# Side-chain changes in a nanobody against a MarR family regulator

The target is a MarR family transcriptional regulator from Paenibacillus.

Target sequence: MTEPNFDKCLYFTVSKLNRTITRIAEEEFSRIGLSPTYAFLLMLVNSTPGITPTELSEKLFVTPSTITRFLDKLEGKGLVRRKGEGKRICVHPTEASAAMQAKLDDAWDALCPRYFELFGEEMCRELSNVAKAAAEKAK

Starting nanobody (VHH), numbered sequentially along the chain: DVQLVESGGGVVQPGGSLRLSCVASGYTDDIDGMGWYRQAPGKEREKVAHILNSGRANYADSAKGRFTISRDESKNTVYLQMNSLRPEDTAAYYCRARSLLRGFEYWGQGTLVTVSS

This is the structural model for those sequences.
Amino acid sequence: MTEPNFDKCLYFTVSKLNRTITRIAEEEFSRIGLSPTYAFLLMLVNSTPGITPTELSEKLFVTPSTITRFLDKLEGKGLVRRKGEGKRICVHPTEASAAMQAKLDDAWDALCPRYFELFGEEMCRELSNVAKAAAEKAK
Amino acid sequence: DVQLVESGGGVVQPGGSLRLSCVASGYTDDIDGMGWYRQAPGKEREKVAHILNSGRANYADSAKGRFTISRDESKNTVYLQMNSLRPEDTAAYYCRARSLLRGFEYWGQGTLVTVSS
């Protein structure tokens, strides 16, 4: 067996946790035909019509070019519409994306029970709080 | 943290109406939608209705045409108007708030609705 002990290495401990969390999210959103990242982006647009690509980039912690690529794909699927509103581009849901809302909600709602079963409610809350705080420091 | 307090439950005859209210308090800035779930004895908790901050509402099939979800202008209070109530609507009704940014949901303590003659 290999000797390297990565248990104290932040990179590897966070990577192991992320793989487990991501696998569960991918399983739940697979029925919708969207990866969790696209689904979460769409959910933000549905809840906040008129949100800008800059706001999406900030909320999702991804580059503006990545947001543009994601929006191109969703718009090509008829799930969002970009409109110029003054000097900025605003992103709006479509009737197709609104029709998906119940399925998006069901998939999202399934995540918490699965994470609570795996980690317990208290650990989930603590992990989220620490991860959020660390992400703010890393800006 | 978010606290949810439901009210408006009670006993009503079949065909009657009730209006449930839920007041959200605390750190509500991250809430993207609120809704109502119910759980009858021996059954799984099921969605009844959900309303997004945009005002878009979704209903379970059992609620369509009889129940209406709405919210006040502050978006901190959500209502469920229940008309044409049936004995099978008897359940504990729970308010739920969702936070996409926190990745969690918040639940009230529930309010009991009993539909019987």
């Amino acid at each position: 067996m290999t000797e390297p002990n990565f248990d104290k290495c932040l990179y590897f401990t966070v990577s192991k946790l992320n793989r487990t969390i991501t696998r569960i999210a991918e399983e739940e959103f697979s029925r919708i035909g969207l990866s969790p990242t696209y689904a979460f982006l769409l959910m933000l647009v549905n809840s906040t019509p008129g949100i800008t690509p800059t706001e999406l980039s900030e909320k999702l912690f991804v580059t503006p070019s990545t947001i543009t690529r994601f929006l191109d794909k969703l718009e090509g699927k008829g799930l969002v519409r970009r409109k110029g509103e003054g000097k900025r581009i605003c992103v709006h849901p479509t009737e197709a994306s609104a029709a998906m809302q119940a399925k998006l909600d069901d998939a999202w709602d399934a995540l918490c029970p699965r994470y609570f079963e795996l980690f317990g409610e208290e650990m989930c809350r603590e992990l989220s709080n620490v991860a959020k705080a660390a992400a703010e420091k890393a800006k | 943290d978010v606290q949810l307090v439901e009210s408006g439950g009670g006993v009503v005859q079949p065909g009657g109406s009730l209006r449930l209210s839920c007041v959200a308090s605390g750190y509500t800035d991250d809430i993207d939608g609120m809704g109502w779930y119910r759980q009858a004895p021996g059954k799984e908790r099921e969605k009844v209705a959900h309303i997004l901050n945009s005002g878009r509402a979704n209903y379970a099939d059992s609620a369509k045409g009889r129940f209406t979800i709405s919210r006040d202008e502050s978006k901190n209070t959500v209502y469920l108007q229940m008309n044409s109530l049936r004995p099978e609507d008897t359940a504990a009704y729970y308010c739920r708030a969702r936070s996409l940014l926190r990745g969690f949901e918040y639940w009230g303590q529930g309010t009991l609705v009993t539909v019987s003659s």

All structures here are computed, and each verdict on binding is a prediction drawn from scoring a modelled interface, with nothing measured.

## Step 1: Arg96Tyr

Arg96Tyr, in the binder's CDR3, scores below the starting design, our first incumbent. The arginine forms a salt bridge with target Asp109. Tyrosine keeps only a hydrogen bond to that residue, while binder Glu105 gains packing against target Trp108. The lost charge pairing or the rigid ring could be responsible.

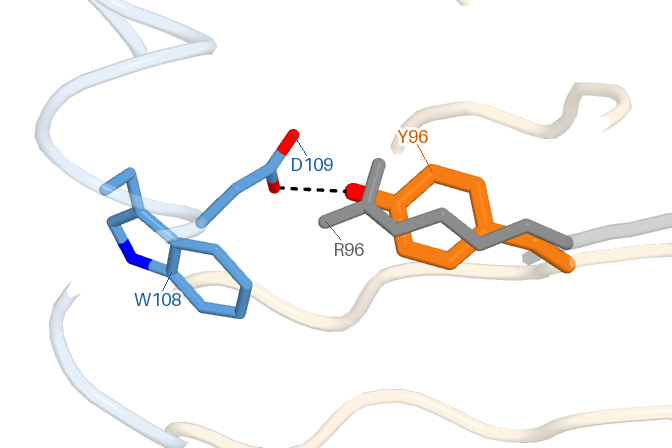
Arg96Tyr beside target Trp108 and Asp109, with the old side chain gray, the new one orange and target residues blue. In every panel, a dashed line is a polar contact in that particular model; the text counts only contacts that most of the models share.

## Step 2: Phe104Leu

Phe104Leu, also in CDR3, scores level with the incumbent, which stays. The phenylalanine rests against target Phe116, Cys124, Arg125 and Ser128, whereas leucine only grazes target Trp108. Losing that packing at no evident cost suggests it contributes little.

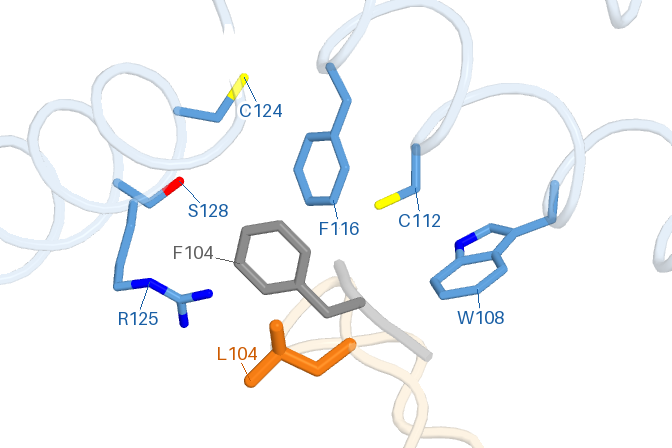
Phe104Leu with target Trp108, Cys112, Phe116, Cys124, Arg125 and Ser128.

## Step 3: Leu52Lys

The CDR2 change Leu52Lys is predicted to be severely damaging. Leucine lies against target Asn46 and Gln101, and with lysine the model finds no dependable placement for the binder. Although these neighbours are polar, they are uncharged, so burying a lysine against them may cost hydration with little in return.

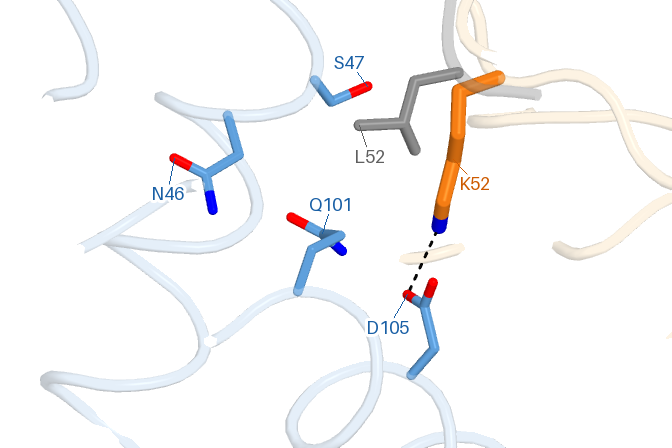
Leu52Lys with target Asn46, Ser47, Gln101 and Asp105.

## Step 4: Arg98Met

Arg98Met, in CDR3, scores far below the incumbent. This arginine both forms a salt bridge with target Asp105 and leans on target Trp108. Methionine offers length and flexibility but no charge, and the binding pose becomes uncertain. A nonpolar chain alone appears insufficient here.

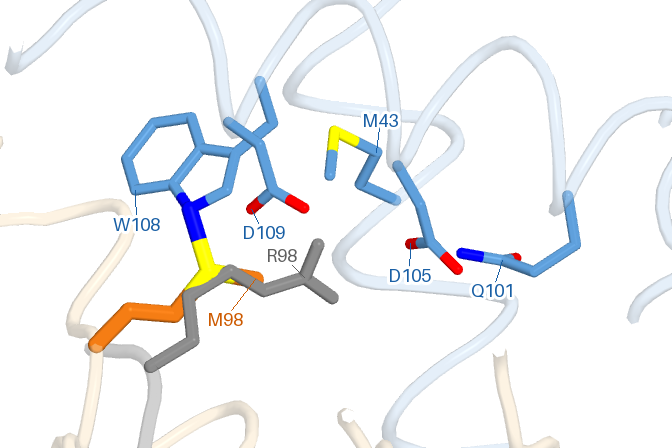
Arg98Met with target Met43, Gln101, Asp105, Trp108 and Asp109.

## Step 5: Phe104Ile

Phe104Ile is predicted to be tolerated, with no gain to justify keeping it. Like leucine, isoleucine gives up the ring's contacts and merely brushes target Trp108. Binder Leu100 also loses its contact with target Phe40. Both substitutions suggest that position 104 does not need an aromatic ring.

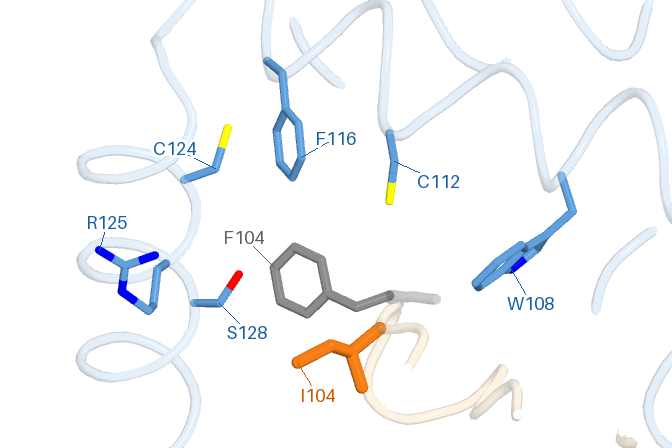
Phe104Ile with target Trp108, Cys112, Phe116, Cys124, Arg125 and Ser128.

## Step 6: Arg96Ile

With Arg96Ile the score is essentially unchanged, and the incumbent remains. The salt bridge to target Asp109 disappears, and isoleucine makes no lasting contact with the target. Elsewhere, binder Glu105 settles against target Trp108 and binder Phe104 leaves target Phe116. The bridge thus looks dispensable, so lost charge alone cannot explain the tyrosine result.

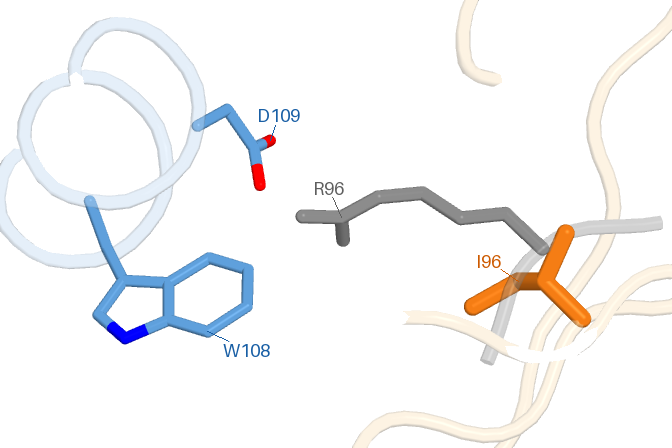
Arg96Ile with target Trp108 and Asp109.

## Step 7: Arg96Gly

By the score, Arg96Gly is inferior to the incumbent. Glycine likewise loses the bridge to target Asp109, and binder Phe104 slips off target Phe116 and Arg125. The contacts do not cleanly separate the variants at position 96. Perhaps arginine and isoleucine both support the base of CDR3, which glycine leaves too flexible and tyrosine fits poorly.

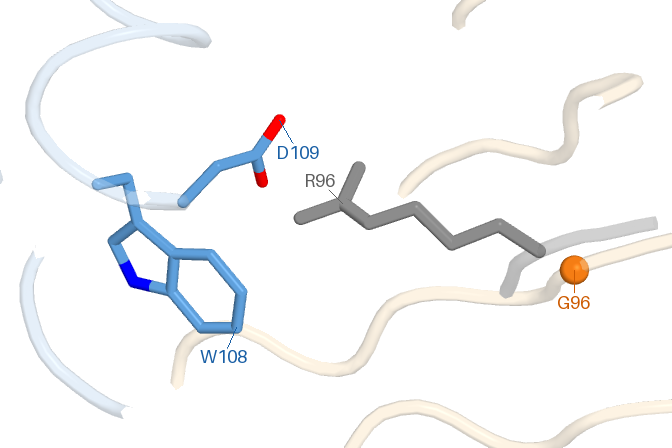
Arg96Gly with target Trp108 and Asp109.

## Step 8: Ser54Val

Ser54Val, in CDR2, falls far below the incumbent in score. Serine sits against Pro49 in a target loop, and the valine variant has no reliable pose. Valine removes the hydroxyl and adds a branch next to the backbone, which may crowd a close approach or strain the CDR2 turn.

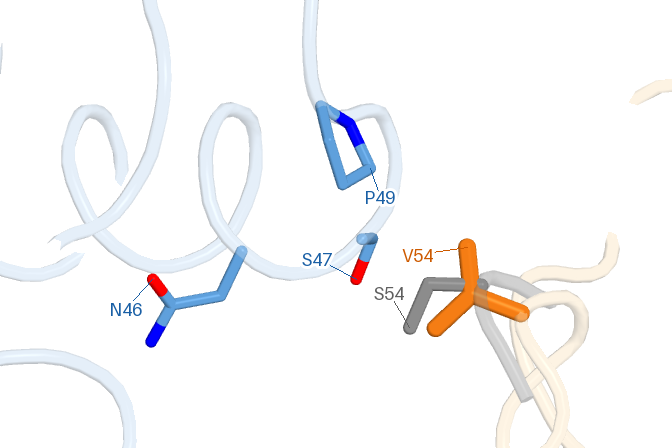
Ser54Val with target Asn46, Ser47 and Pro49.

## Step 9: Leu100Phe

The prediction for Leu100Phe, in CDR3, is that it is damaging. Leucine nestles among target Phe40, Met43, Leu44 and Trp108, a hydrophobic patch built from helical residues. With phenylalanine, the model cannot place the binder with confidence. Both side chains are nonpolar, so the likelier problem is the ring's size and flat shape.

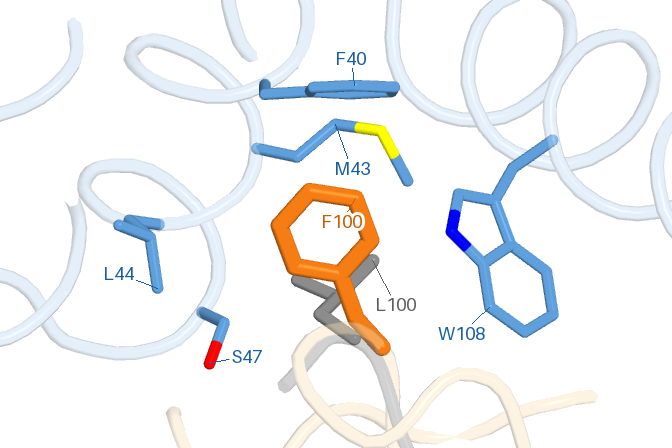
Leu100Phe with target Phe40, Met43, Leu44, Ser47 and Trp108.

## Step 10: Asp32Tyr

Asp32Tyr, in CDR1, scores below the incumbent. The aspartate makes only glancing contact with target Ser47, yet tyrosine leaves the pose in doubt. So light a contact does not explain the result, though there may be little room for a ring.

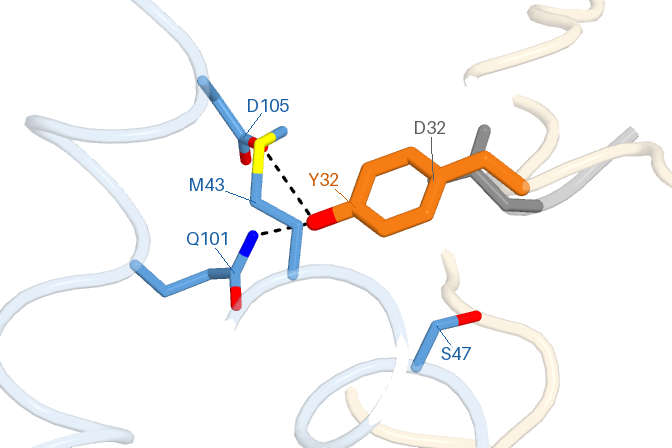
Asp32Tyr with target Met43, Ser47, Gln101 and Asp105.

## Step 11: Leu101Trp

The CDR3 change Leu101Trp is inferior by the score. Leucine just reaches target Lys59, and tryptophan yields no trustworthy arrangement of the complex. The bulky indole may disturb the loop that positions binder Leu100. A lightly contacting residue does not necessarily have space to grow.

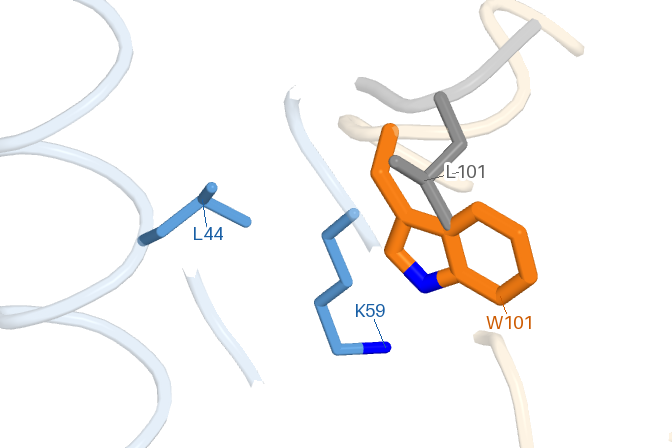
Leu101Trp with target Leu44 and Lys59.

## Step 12: Glu105Ser

Glu105Ser, in CDR3, scores above the starting design and becomes the incumbent. The glutamate holds a negative charge close to target Asp109, while serine makes no persistent target contact. Binder Phe104 also loses touch with target Phe116. Since no contact is gained, relief of charge repulsion is the most plausible explanation.

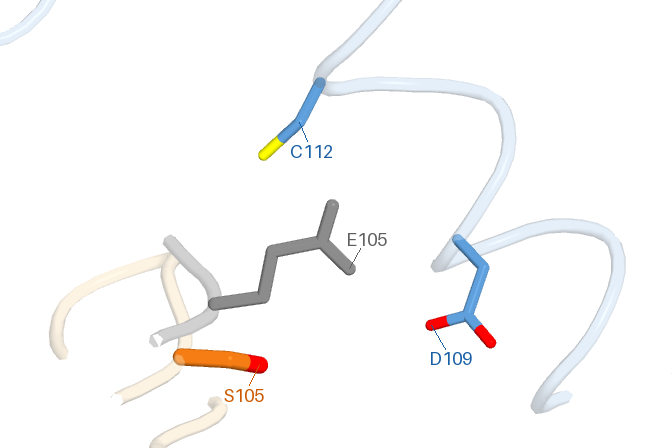
Glu105Ser with target Asp109 and Cys112.

## Step 13: Arg98Tyr

Arg98Tyr is predicted to be damaging relative to the new incumbent. The links to target Asp105 and Trp108 vanish, and the binder adopts a different pose, with tyrosine against target Cys112 and Pro113. As methionine also fails to hold the original pose, arginine's combination of charge and packing probably helps anchor the binder.

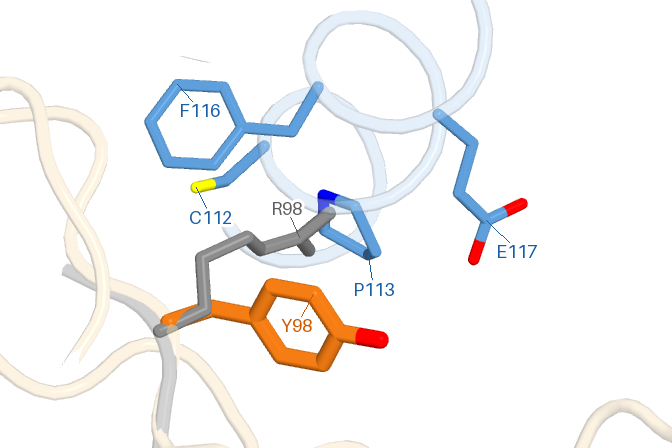
Arg98Tyr with target Cys112, Pro113, Phe116 and Glu117, with the old binder laid onto the new pose.

## Step 14: Leu52Asn

Leu52Asn scores far below the incumbent. In that design, leucine fits against target Asn46, Ser47 and Gln101, all of which asparagine only skims. Together with lysine, this suggests that the site wants nonpolar bulk. Polar residues along a helix can still present carbon atoms for a leucine to cover.

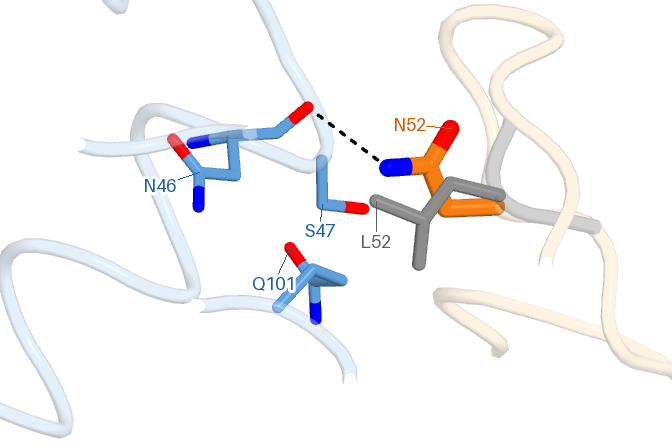
Leu52Asn with target Asn46, Ser47 and Gln101.

## Step 15: Asn58Val

Asn58Val, in CDR2, is superior by the score and joins Glu105Ser in the incumbent. Asparagine has only faint contact with target Gln101 and Asp105, whereas valine packs against target Gln101 and Ala102. A compact nonpolar side chain can plausibly cover this helix surface without the cost of stripping water from an amide.

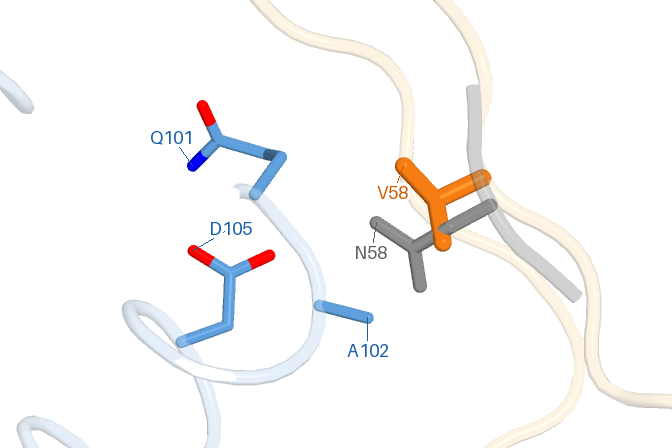
Asn58Val with target Gln101, Ala102 and Asp105.

## Step 16: Arg56Ile

The CDR2 change Arg56Ile is predicted to be advantageous and is carried forward. Arginine rests on target Ala98 without forming a salt bridge. Isoleucine keeps that contact and adds target Asn46 and Gln101, while binder Ser54 gains packing against target Ser47. The branched side chain seems to extend the nonpolar face formed by binder Leu52 and Val58.

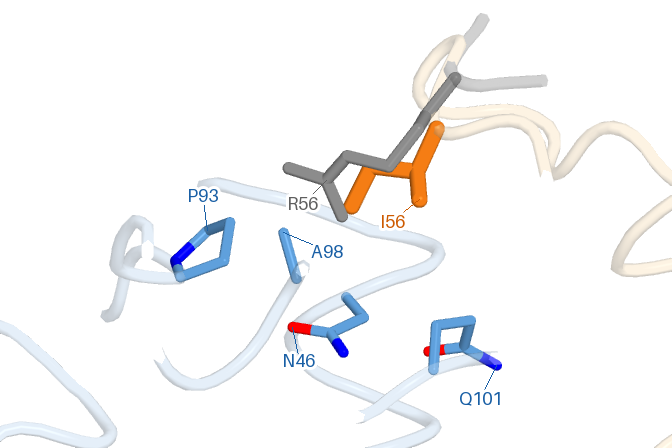
Arg56Ile with target Asn46, Pro93, Ala98 and Gln101.

## The resulting design

The best design carries Arg56Ile, Asn58Val and Glu105Ser. It scores far above the start, and its interface is predicted with confidence.

Final sequence: DVQLVESGGGVVQPGGSLRLSCVASGYTDDIDGMGWYRQAPGKEREKVAHILNSGIAVYADSAKGRFTISRDESKNTVYLQMNSLRPEDTAAYYCRARSLLRGFSYWGQGTLVTVSS

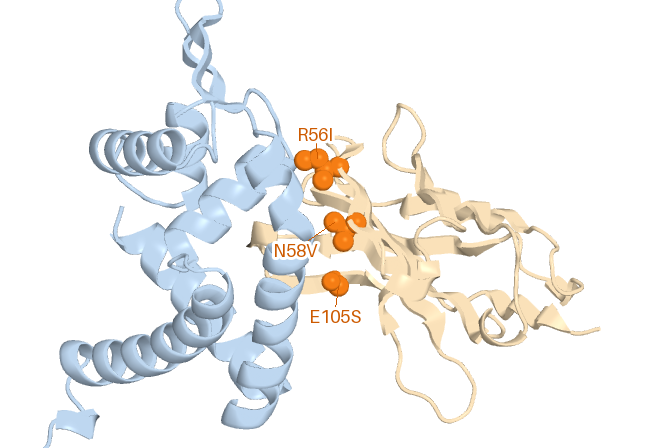
The final complex, with the target pale blue, the binder pale orange and side chains that differ from the start as orange spheres.

## What this target wants

The predictions favor aliphatic side chains at binder positions 52, 56 and 58, covering target Asn46, Ser47, Ala98, Gln101 and Ala102. Beside them they favor a small residue at binder position 54, where serine in the final model touches target Pro49 and hydrogen-bonds with the backbone of target Asn46 and Ser47.

In CDR3, they favor keeping Arg98 against target Asp105 and Trp108, and Leu100 against target Met43, Leu44 and Trp108. Binder Leu100 also makes a backbone hydrogen bond to that tryptophan, and binder Leu101 ends up against target Leu44 and Lys59.

The target's acidic patch is met by binder Arg96 and framework Tyr37 at Asp109, and by framework Lys47 at Asp106 and Asp109, although the framework pair is untested. Near this patch, the predictions favor neutral serine over glutamate at binder position 105. Binder position 96 tolerates isoleucine, and position 104 accepts leucine or isoleucine.

On the binder, the predictions argue against lysine or asparagine at 52, valine at 54, glycine or tyrosine at 96, replacing Arg98 with a neutral residue, and bulky aromatic rings at 32, 100 and 101.